# Side-chain swaps in a minibinder against an MXAN-0049 immunity domain protein

This site asks one small binder to handle three kinds of chemistry: exposed aromatic rings, a strand edge with backbone groups available for hydrogen bonding, and many charged side chains that are costly to take out of water. The target is an Immunity MXAN-0049 protein domain-containing protein from Pseudomonadota.

Target sequence: MPLTVYKFEVIEGQEWIFPADDDDYETFSAMDGRVIQDWIAPVMKLDAADRTYSDFPWLGEHAPILKRPAVDALAPVLVEHGQLLPIKGEEVWLFNTTTVLDALDHEQSRIVYFDNGDILDIERHIFRREKIGAAQLFKLPMRASAIYVTDSFVEQVSSAGLRGVSFIRVWTSAEK

Starting minibinder, 79 residues: MNPNKIRATEEKIQPVVDLVVAEARKRGLSTMSEIIQLIRENPEAKEALKKAIGSEREERRPTFAFAAYIARRVLEEMR

This is the structural model for those sequences.
């Protein structure tokens, strides 16, 4: 059976959510898949003016923010793969992905690097299927990695009728 | 030159920074949130970034990491 990997991504023009304090951007930028034990909920502000409704108001693809309908539908699978962290100022939760898999084929993938060698973006993804196993959701071992999901997660989101997320197919394994 | 390795050098990124600085000043933007939003939504900024890294993708928003990096550079230059 082929394995398909999708990038969890938001829809253009949807609601955004921002920290009320610019200093909190460093907290989100530093999220690298480690378990957070002493979470201090930042105050966040939703920007909904002239924007499409979203169950996943946009902060960044590396740190999904979920409204209650998304939490109610997805919490079982999410807590298997990370942490749902409370937020102040809005009734939303931040998902910290703690399932980190070294699943990218760095030689065959087309990768954009910073001058210091850190991965900035991935133009074309090639994965190593054996590194993914049965995970439904994961991030790569890089700073602010996008969240990648498989068909099972996509089906759960779709069957719950959740809005505001786009699943971009980035790779499908060979049949064998 | 390995076509699978793209280097986002300071030289390649500088035109994007310059464009965003000009637009941010024109609009009176001054916060990290405003600048990130500008980079991720502005058609000219997205096109400049696509050109800077030789991206073949048509409708991709820059990643948070890329947008945040550029936004920090923009705020430093606007001082």
């Amino acid at each position: 059976m082929p394995l398909t990997v999708y990038k969890f991504e938001v829809i253009e023009g949807q609601e955004w959510i921002f920290p009320a304090d610019d200093d909190d951007y460093e907290t989100f930028s530093a999220m690298d898949g480690r378990v957070i034990q002493d979470w201090i909920a930042p105050v966040m502000k939703l920007d909904a003016a002239d924007r499409t409704y979203s169950d996943f108001p946009w902060l960044g693809e590396h740190a999904p923010i979920l409204k209650r309908p998304a939490v109610d539908a997805l919490a079982p699978v999410l807590v298997e793969h990370g942490q749902l962290l409370p937020i102040k100022g809005e009734e939303v939760w931040l998902f910290n992905t703690t399932t980190v898999l070294d699943a990218l084929d760095h030689e065959q993938s087309r990768i954009v690097y910073f001058d210091n060698g850190d991965i900035l973006d991935i133009e074309r993804h090639i994965f190593r299927r054996e590194k993914i196993g049965a995970a439904q959701l994961f991030k790569l071992p890089m700073r602010a990695s996008a969240i990648y999901v498989t068909d099972s997660f996509v089906e759960q989101v779709s069957s719950a009728g959740l809005r505001g997320v786009s699943f971009i197919r980035v790779w499908t394994s060979a049949e064998k | 030159m390995n076509p699978n390795k793209i280097r986002a050098t300071e030289e390649k990124i500088q035109p994007v920074v310059d464009l965003v600085v000009a637009e941010a000043r024109k609009r009176g933007l001054s916060t990290m949130s405003e600048i990130i939003q500008l980079i991720r939504e502005n058609p000219e900024a997205k096109e400049a970034l696509k050109k800077a890294i030789g991206s073949e993708r048509e409708e991709r928003r820059p990643t948070f990491a890329f947008a945040a990096y550029i936004a920090r550079r923009v705020l430093e230059e606007m001082r």

All structures and binding outcomes here come from computation, and none has been measured.

At the start, the binder's short N-terminal strand pairs with target Ile111 and Tyr113. Its second helix lies across target Trp16, Phe18 and Tyr25, and the loop leading into its fourth helix passes target Asp121 and Glu123. Each variant makes one swap in the incumbent, the best design so far, and is compared with it.

## Variant 1: R40Y

With R40Y, in helix 2, predicted affinity increases greatly. Binder Arg40 lies against target Trp16 and Trp58 and forms a salt bridge with Glu61. Tyrosine keeps only Trp16 of these and adds target Val10, while neighbouring binder Glu41 loses its contacts with Trp16.

The likely explanation is that a broad, uncharged ring suits this largely nonpolar patch well enough to outweigh the lost ion pair. R40Y is carried forward.

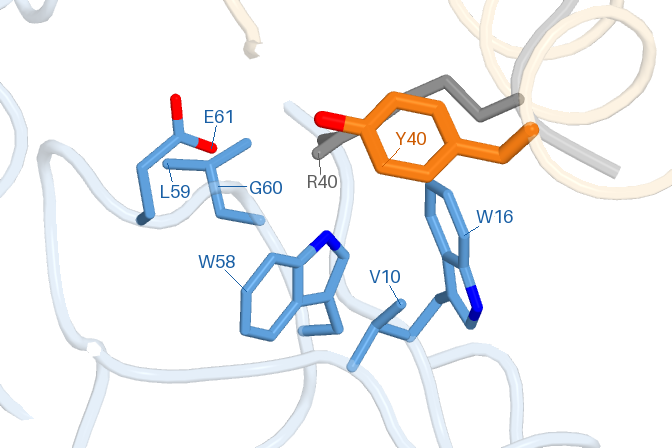
R40Y, with the old side chain in gray, the new one in orange, and target residues including Val10, Trp16, Trp58 and Glu61 in blue. Throughout, dashed lines are the polar contacts of just the one model drawn; the description keeps to bonds found in a majority of the models.

## Variant 2: E56I

E56I, in the loop after helix 3, leaves predicted affinity about the same. Binder Glu56 hydrogen-bonds to target Glu123 through its backbone, whereas isoleucine only grazes that residue. Neither side chain appears to contribute much, and the incumbent stays.

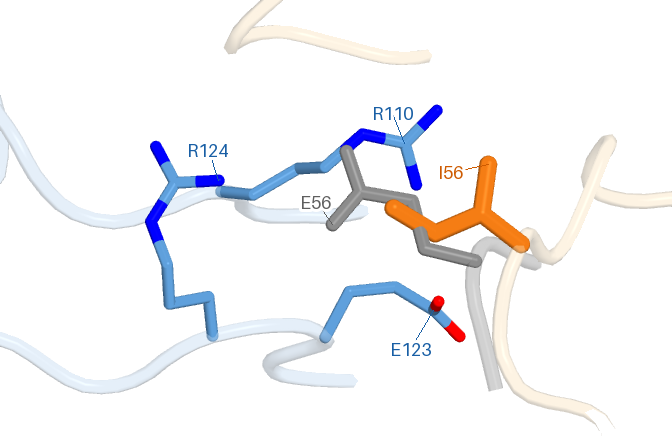
E56I beside target Arg110, Glu123 and Arg124.

## Variant 3: N4Q

N4Q, just before the binder's strand, is computed to be unfavorable. Both amides support the backbone pairing with target Ile111 and a hydrogen bond to Arg124, but glutamine loses asparagine's close fit against target Ser109 and Arg110. The extra methylene may make the side chain harder to seat there. Binder Asn4 is retained.

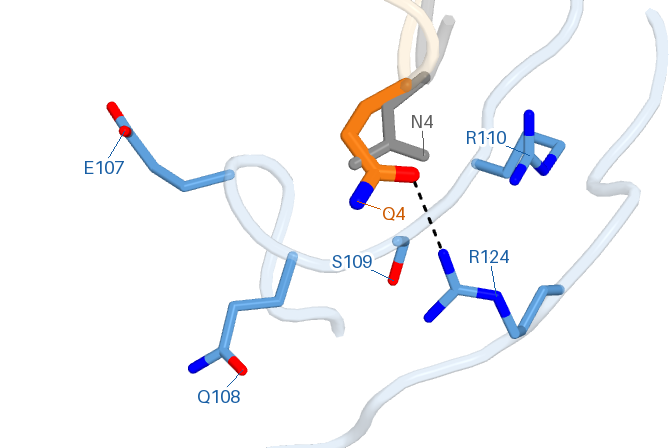
N4Q with target Glu107, Ser109, Arg110 and Arg124.

## Variant 4: Q37W

The modelled interface is essentially level after Q37W in helix 2. Binder Gln37 rests on target Trp16 and Phe18, while tryptophan rests on Trp16 and Arg51. The larger side chain seems to exchange one contact for another with no net benefit, and the swap is set aside.

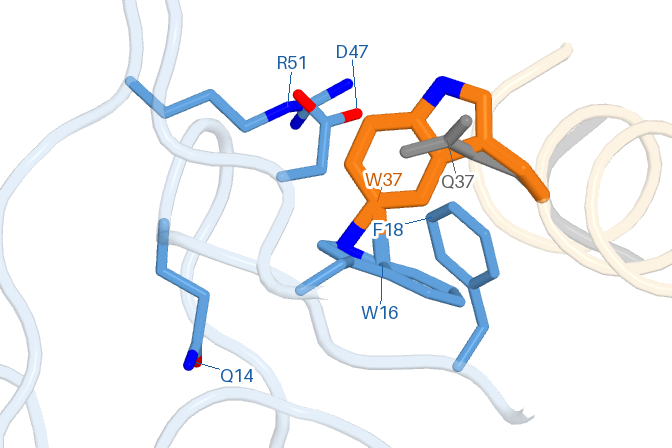
Q37W among target Trp16, Phe18, Asp47 and Arg51.

## Variant 5: T9H

Predicted affinity decreases sharply with T9H, in the loop following the strand. Binder Thr9 only brushes target Asp115, and histidine forms a hydrogen bond to it. Elsewhere, binder Arg60 stops lying against target Glu123, but that also happens harmlessly with E56I.

The contacts do not explain so large a loss, and a new hydrogen bond is evidently no guarantee of a better design. The incumbent keeps Thr9.

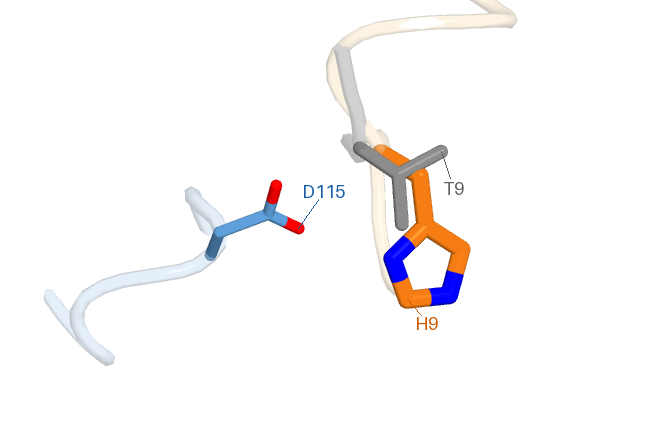
T9H next to target Asp115.

## Variant 6: F64A

F64A, in helix 4, is computed to be roughly neutral. The ring of binder Phe64 meets target Tyr25 and His62, whereas alanine touches target Gly60. The backbone hydrogen bond to target Glu61 survives, and binder Thr9 and Glu10 gain contacts with target Asp115. The ring looks dispensable, although these other changes could mask its loss. The incumbent is unchanged.

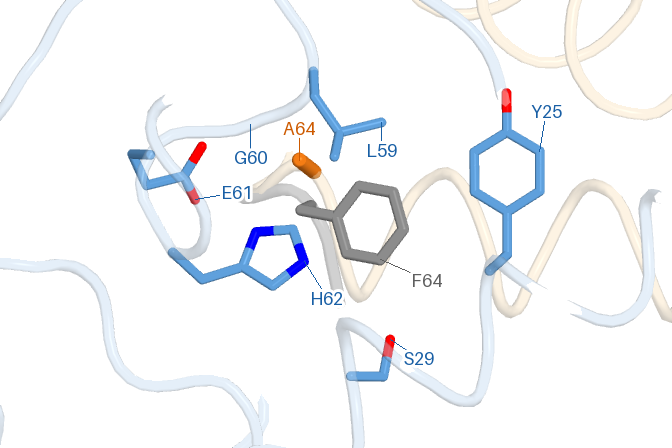
F64A with target Tyr25, Gly60, Glu61 and His62.

## Variant 7: K5I

Predicted affinity hardly moves with K5I, in the binder's strand. Lysine and isoleucine both lie against target Tyr113, which suggests that a stretch of hydrocarbon is enough and the charge matters little. Added contacts from binder Ile6 and Ile13 bring no clear gain, so Lys5 stays.

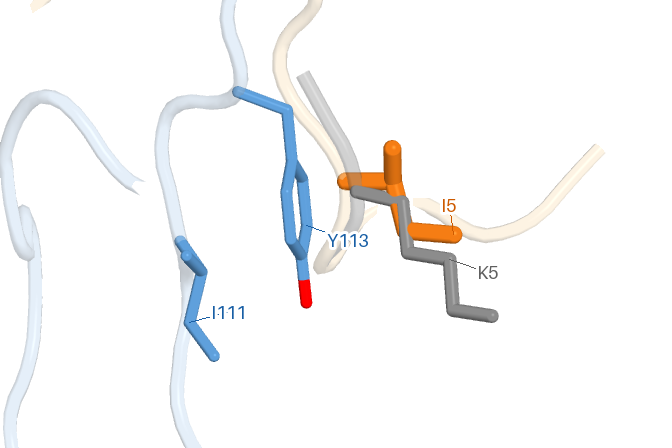
K5I alongside target Ile111 and Tyr113.

## Variant 8: R60F

The modelled interface improves with R60F, in the loop before helix 4. Binder Arg60 forms salt bridges with target Asp121 and Glu123, while phenylalanine makes only glancing contact with Asp121. Elsewhere, binder Glu10 and Ile13 reach target Phe114, and binder Tyr40 gains a hydrogen bond to target Glu61.

The ring's own contact hardly accounts for the result, so the benefit may be indirect. Exposed salt bridges often yield little because water already satisfies both charges. R60F joins R40Y in the incumbent.

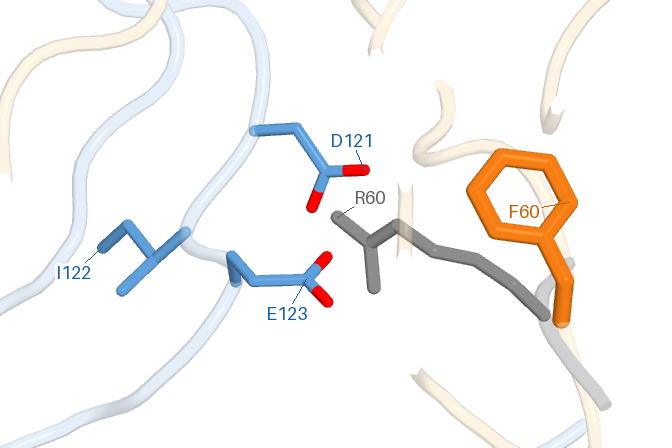
R60F near target Asp121, Ile122 and Glu123.

## Variant 9: F66A

F66A, in helix 4, is computed to be favorable. Alanine still touches target Leu120, as phenylalanine does. Binder Ala65 now meets target Phe114 in place of binder Glu10 and Ile13, and binder Ile53 reaches target Asp121.

Removing bulk plausibly lets the helix settle better against the target, even though binder Glu10 ends up near the like charge of target Asp115. The swap is carried forward.

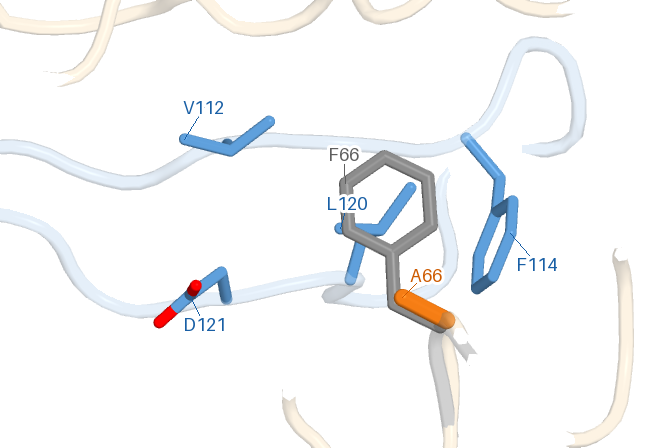
F66A with target Val112, Phe114, Leu120 and Asp121.

## Variant 10: R7P

R7P, in the strand, has little effect on predicted affinity. The salt bridge from binder Arg7 to target Asp115 disappears, and proline only skims target Tyr113. Proline lacks a backbone NH, but the pairing here runs through binder Ile6 and Ala8, which may explain the tolerance. Arg7 remains in the incumbent.

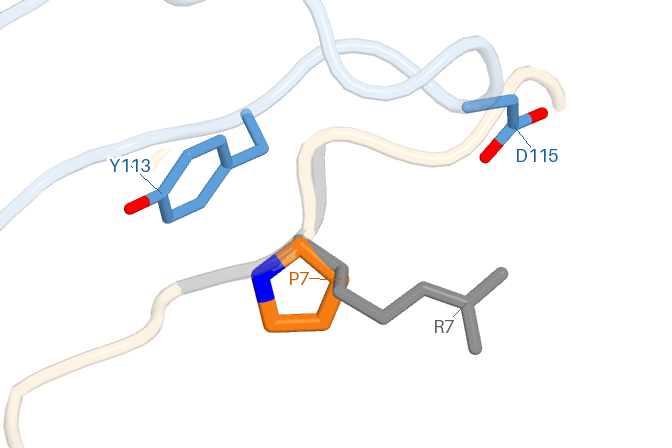
R7P beside target Tyr113 and Asp115.

## Variant 11: F64N

With F64N, the modelled interface neither improves nor deteriorates appreciably. Asparagine gives up the ring's contact with target Tyr25, stays against His62 and adds a hydrogen bond to it. Phenylalanine, alanine and asparagine all preserve the backbone bond to target Glu61, so the main chain may matter most at this position. The swap is not adopted.

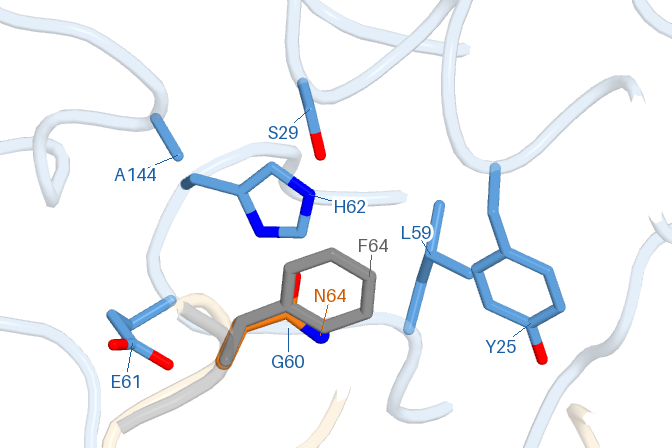
F64N among target Tyr25, Glu61, His62 and Ala144.

## Variant 12: Q37K

Q37K comes out about even in predicted affinity. In this incumbent, binder Gln37 touches target Trp16 and Phe18 and hydrogen-bonds to Asp47. Lysine makes a salt bridge with Asp47, but it loses Phe18 and brings its positive charge close to target Arg51. These effects probably cancel, and glutamine stays.

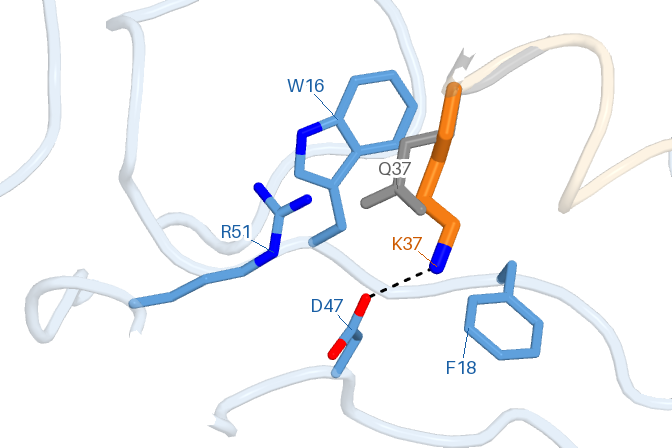
Q37K with target Trp16, Phe18, Asp47 and Arg51.

## Variant 13: I36Y

The computed effect of I36Y, in helix 2, is negligible. Both side chains contact target Trp16 and Tyr25, and tyrosine adds a hydrogen bond to the backbone of target Leu59. That bond may only repay the cost of taking the hydroxyl out of water. The incumbent keeps Ile36.

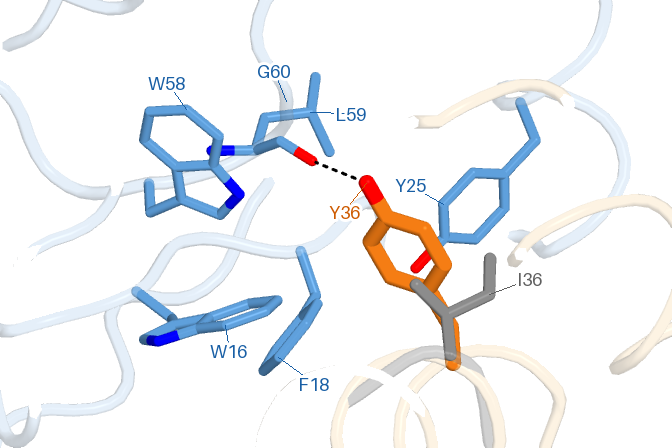
I36Y among target Trp16, Phe18, Tyr25 and Leu59.

## Variant 14: Y40R

The modelled interface deteriorates with Y40R, which restores the starting residue. Binder Tyr40 now contacts target Val10, Trp16 and Trp58 and hydrogen-bonds to Glu61. Arginine keeps both tryptophans and forms a salt bridge with Glu61, but loses Val10. Binder Ile36 also parts from target Trp16, and binder Ile53 from target Asp121.

Tyrosine is thus preferred in two backgrounds, both times touching target Val10, which supports the inference that nonpolar coverage matters here. Tyr40 stays.

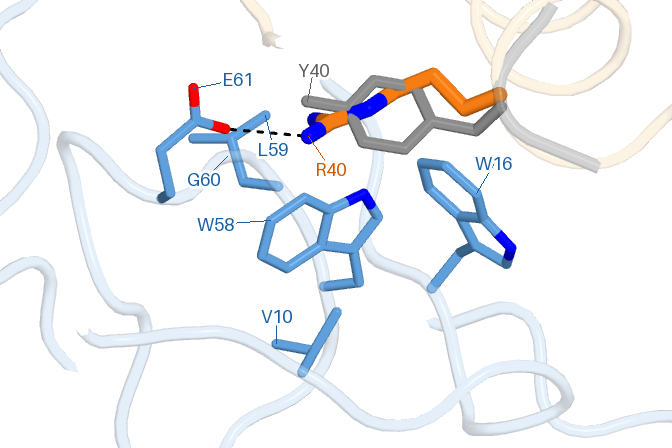
Y40R with target Val10, Trp16, Trp58 and Glu61.

## Variant 15: N4Q

On the current incumbent, N4Q leaves predicted affinity roughly unchanged. Glutamine lacks asparagine's hydrogen bonds to target Arg124 and the Glu107 backbone, but it keeps the Ile111 pairing and, this time, the fit against Ser109 and Arg110. Read with variant 3, this suggests that the fit counts for more than those side-chain hydrogen bonds. Binder Asn4 is kept.

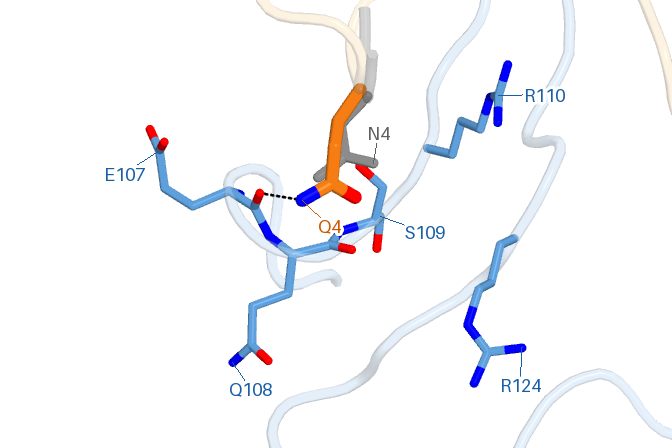
N4Q near target Glu107, Ser109, Arg110 and Arg124.

## The design with R40Y, R60F and F66A

The best design overall is variant 9, which carries these three swaps. Its predicted affinity is far above that of the start, and its interface is modelled with confidence.

Final sequence: MNPNKIRATEEKIQPVVDLVVAEARKRGLSTMSEIIQLIYENPEAKEALKKAIGSEREEFRPTFAAAAYIARRVLEEMR

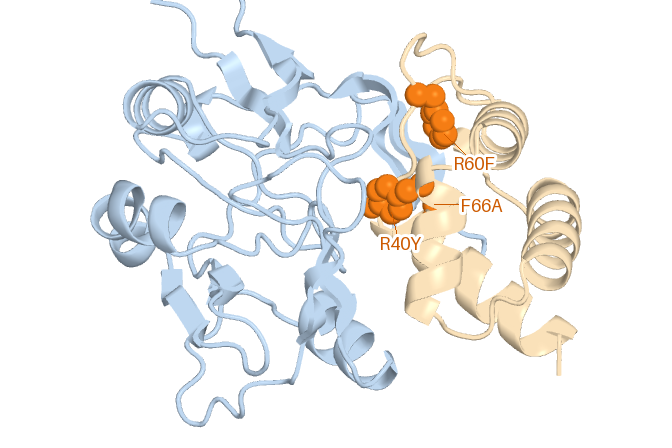
The whole final complex, with the target in pale blue, the binder in pale orange and the side chains changed by R40Y, R60F and F66A as orange spheres.

## What this target wants from a binder

The predictions favor a helix that covers the target's aromatic patch. Binder Met32, Ser33, Ile36 and Gln37 together span target Trp16, Phe18 and Tyr25, and larger rings at binder positions 36 and 37 add nothing clear. The best-supported preference is at binder position 40, where tyrosine reaches target Val10, Trp16 and Trp58 while offering a hydrogen bond to Glu61.

At the target's strand edge, the modelled interface rests on backbone pairing from binder positions 4, 6 and 8. Asparagine is the safer choice at position 4, while positions 5 and 7 tolerate the swaps tried. Further along the binder, the predictions prefer phenylalanine to arginine at position 60, accept varied side chains at 64, and favor a small one at 66, facing target Leu120.

The choices to avoid, on these predictions, are histidine at binder position 9, arginine at 40 or 60, and a bulky ring at 66. An added hydrogen bond or salt bridge is, by itself, a poor guide to predicted affinity on this surface.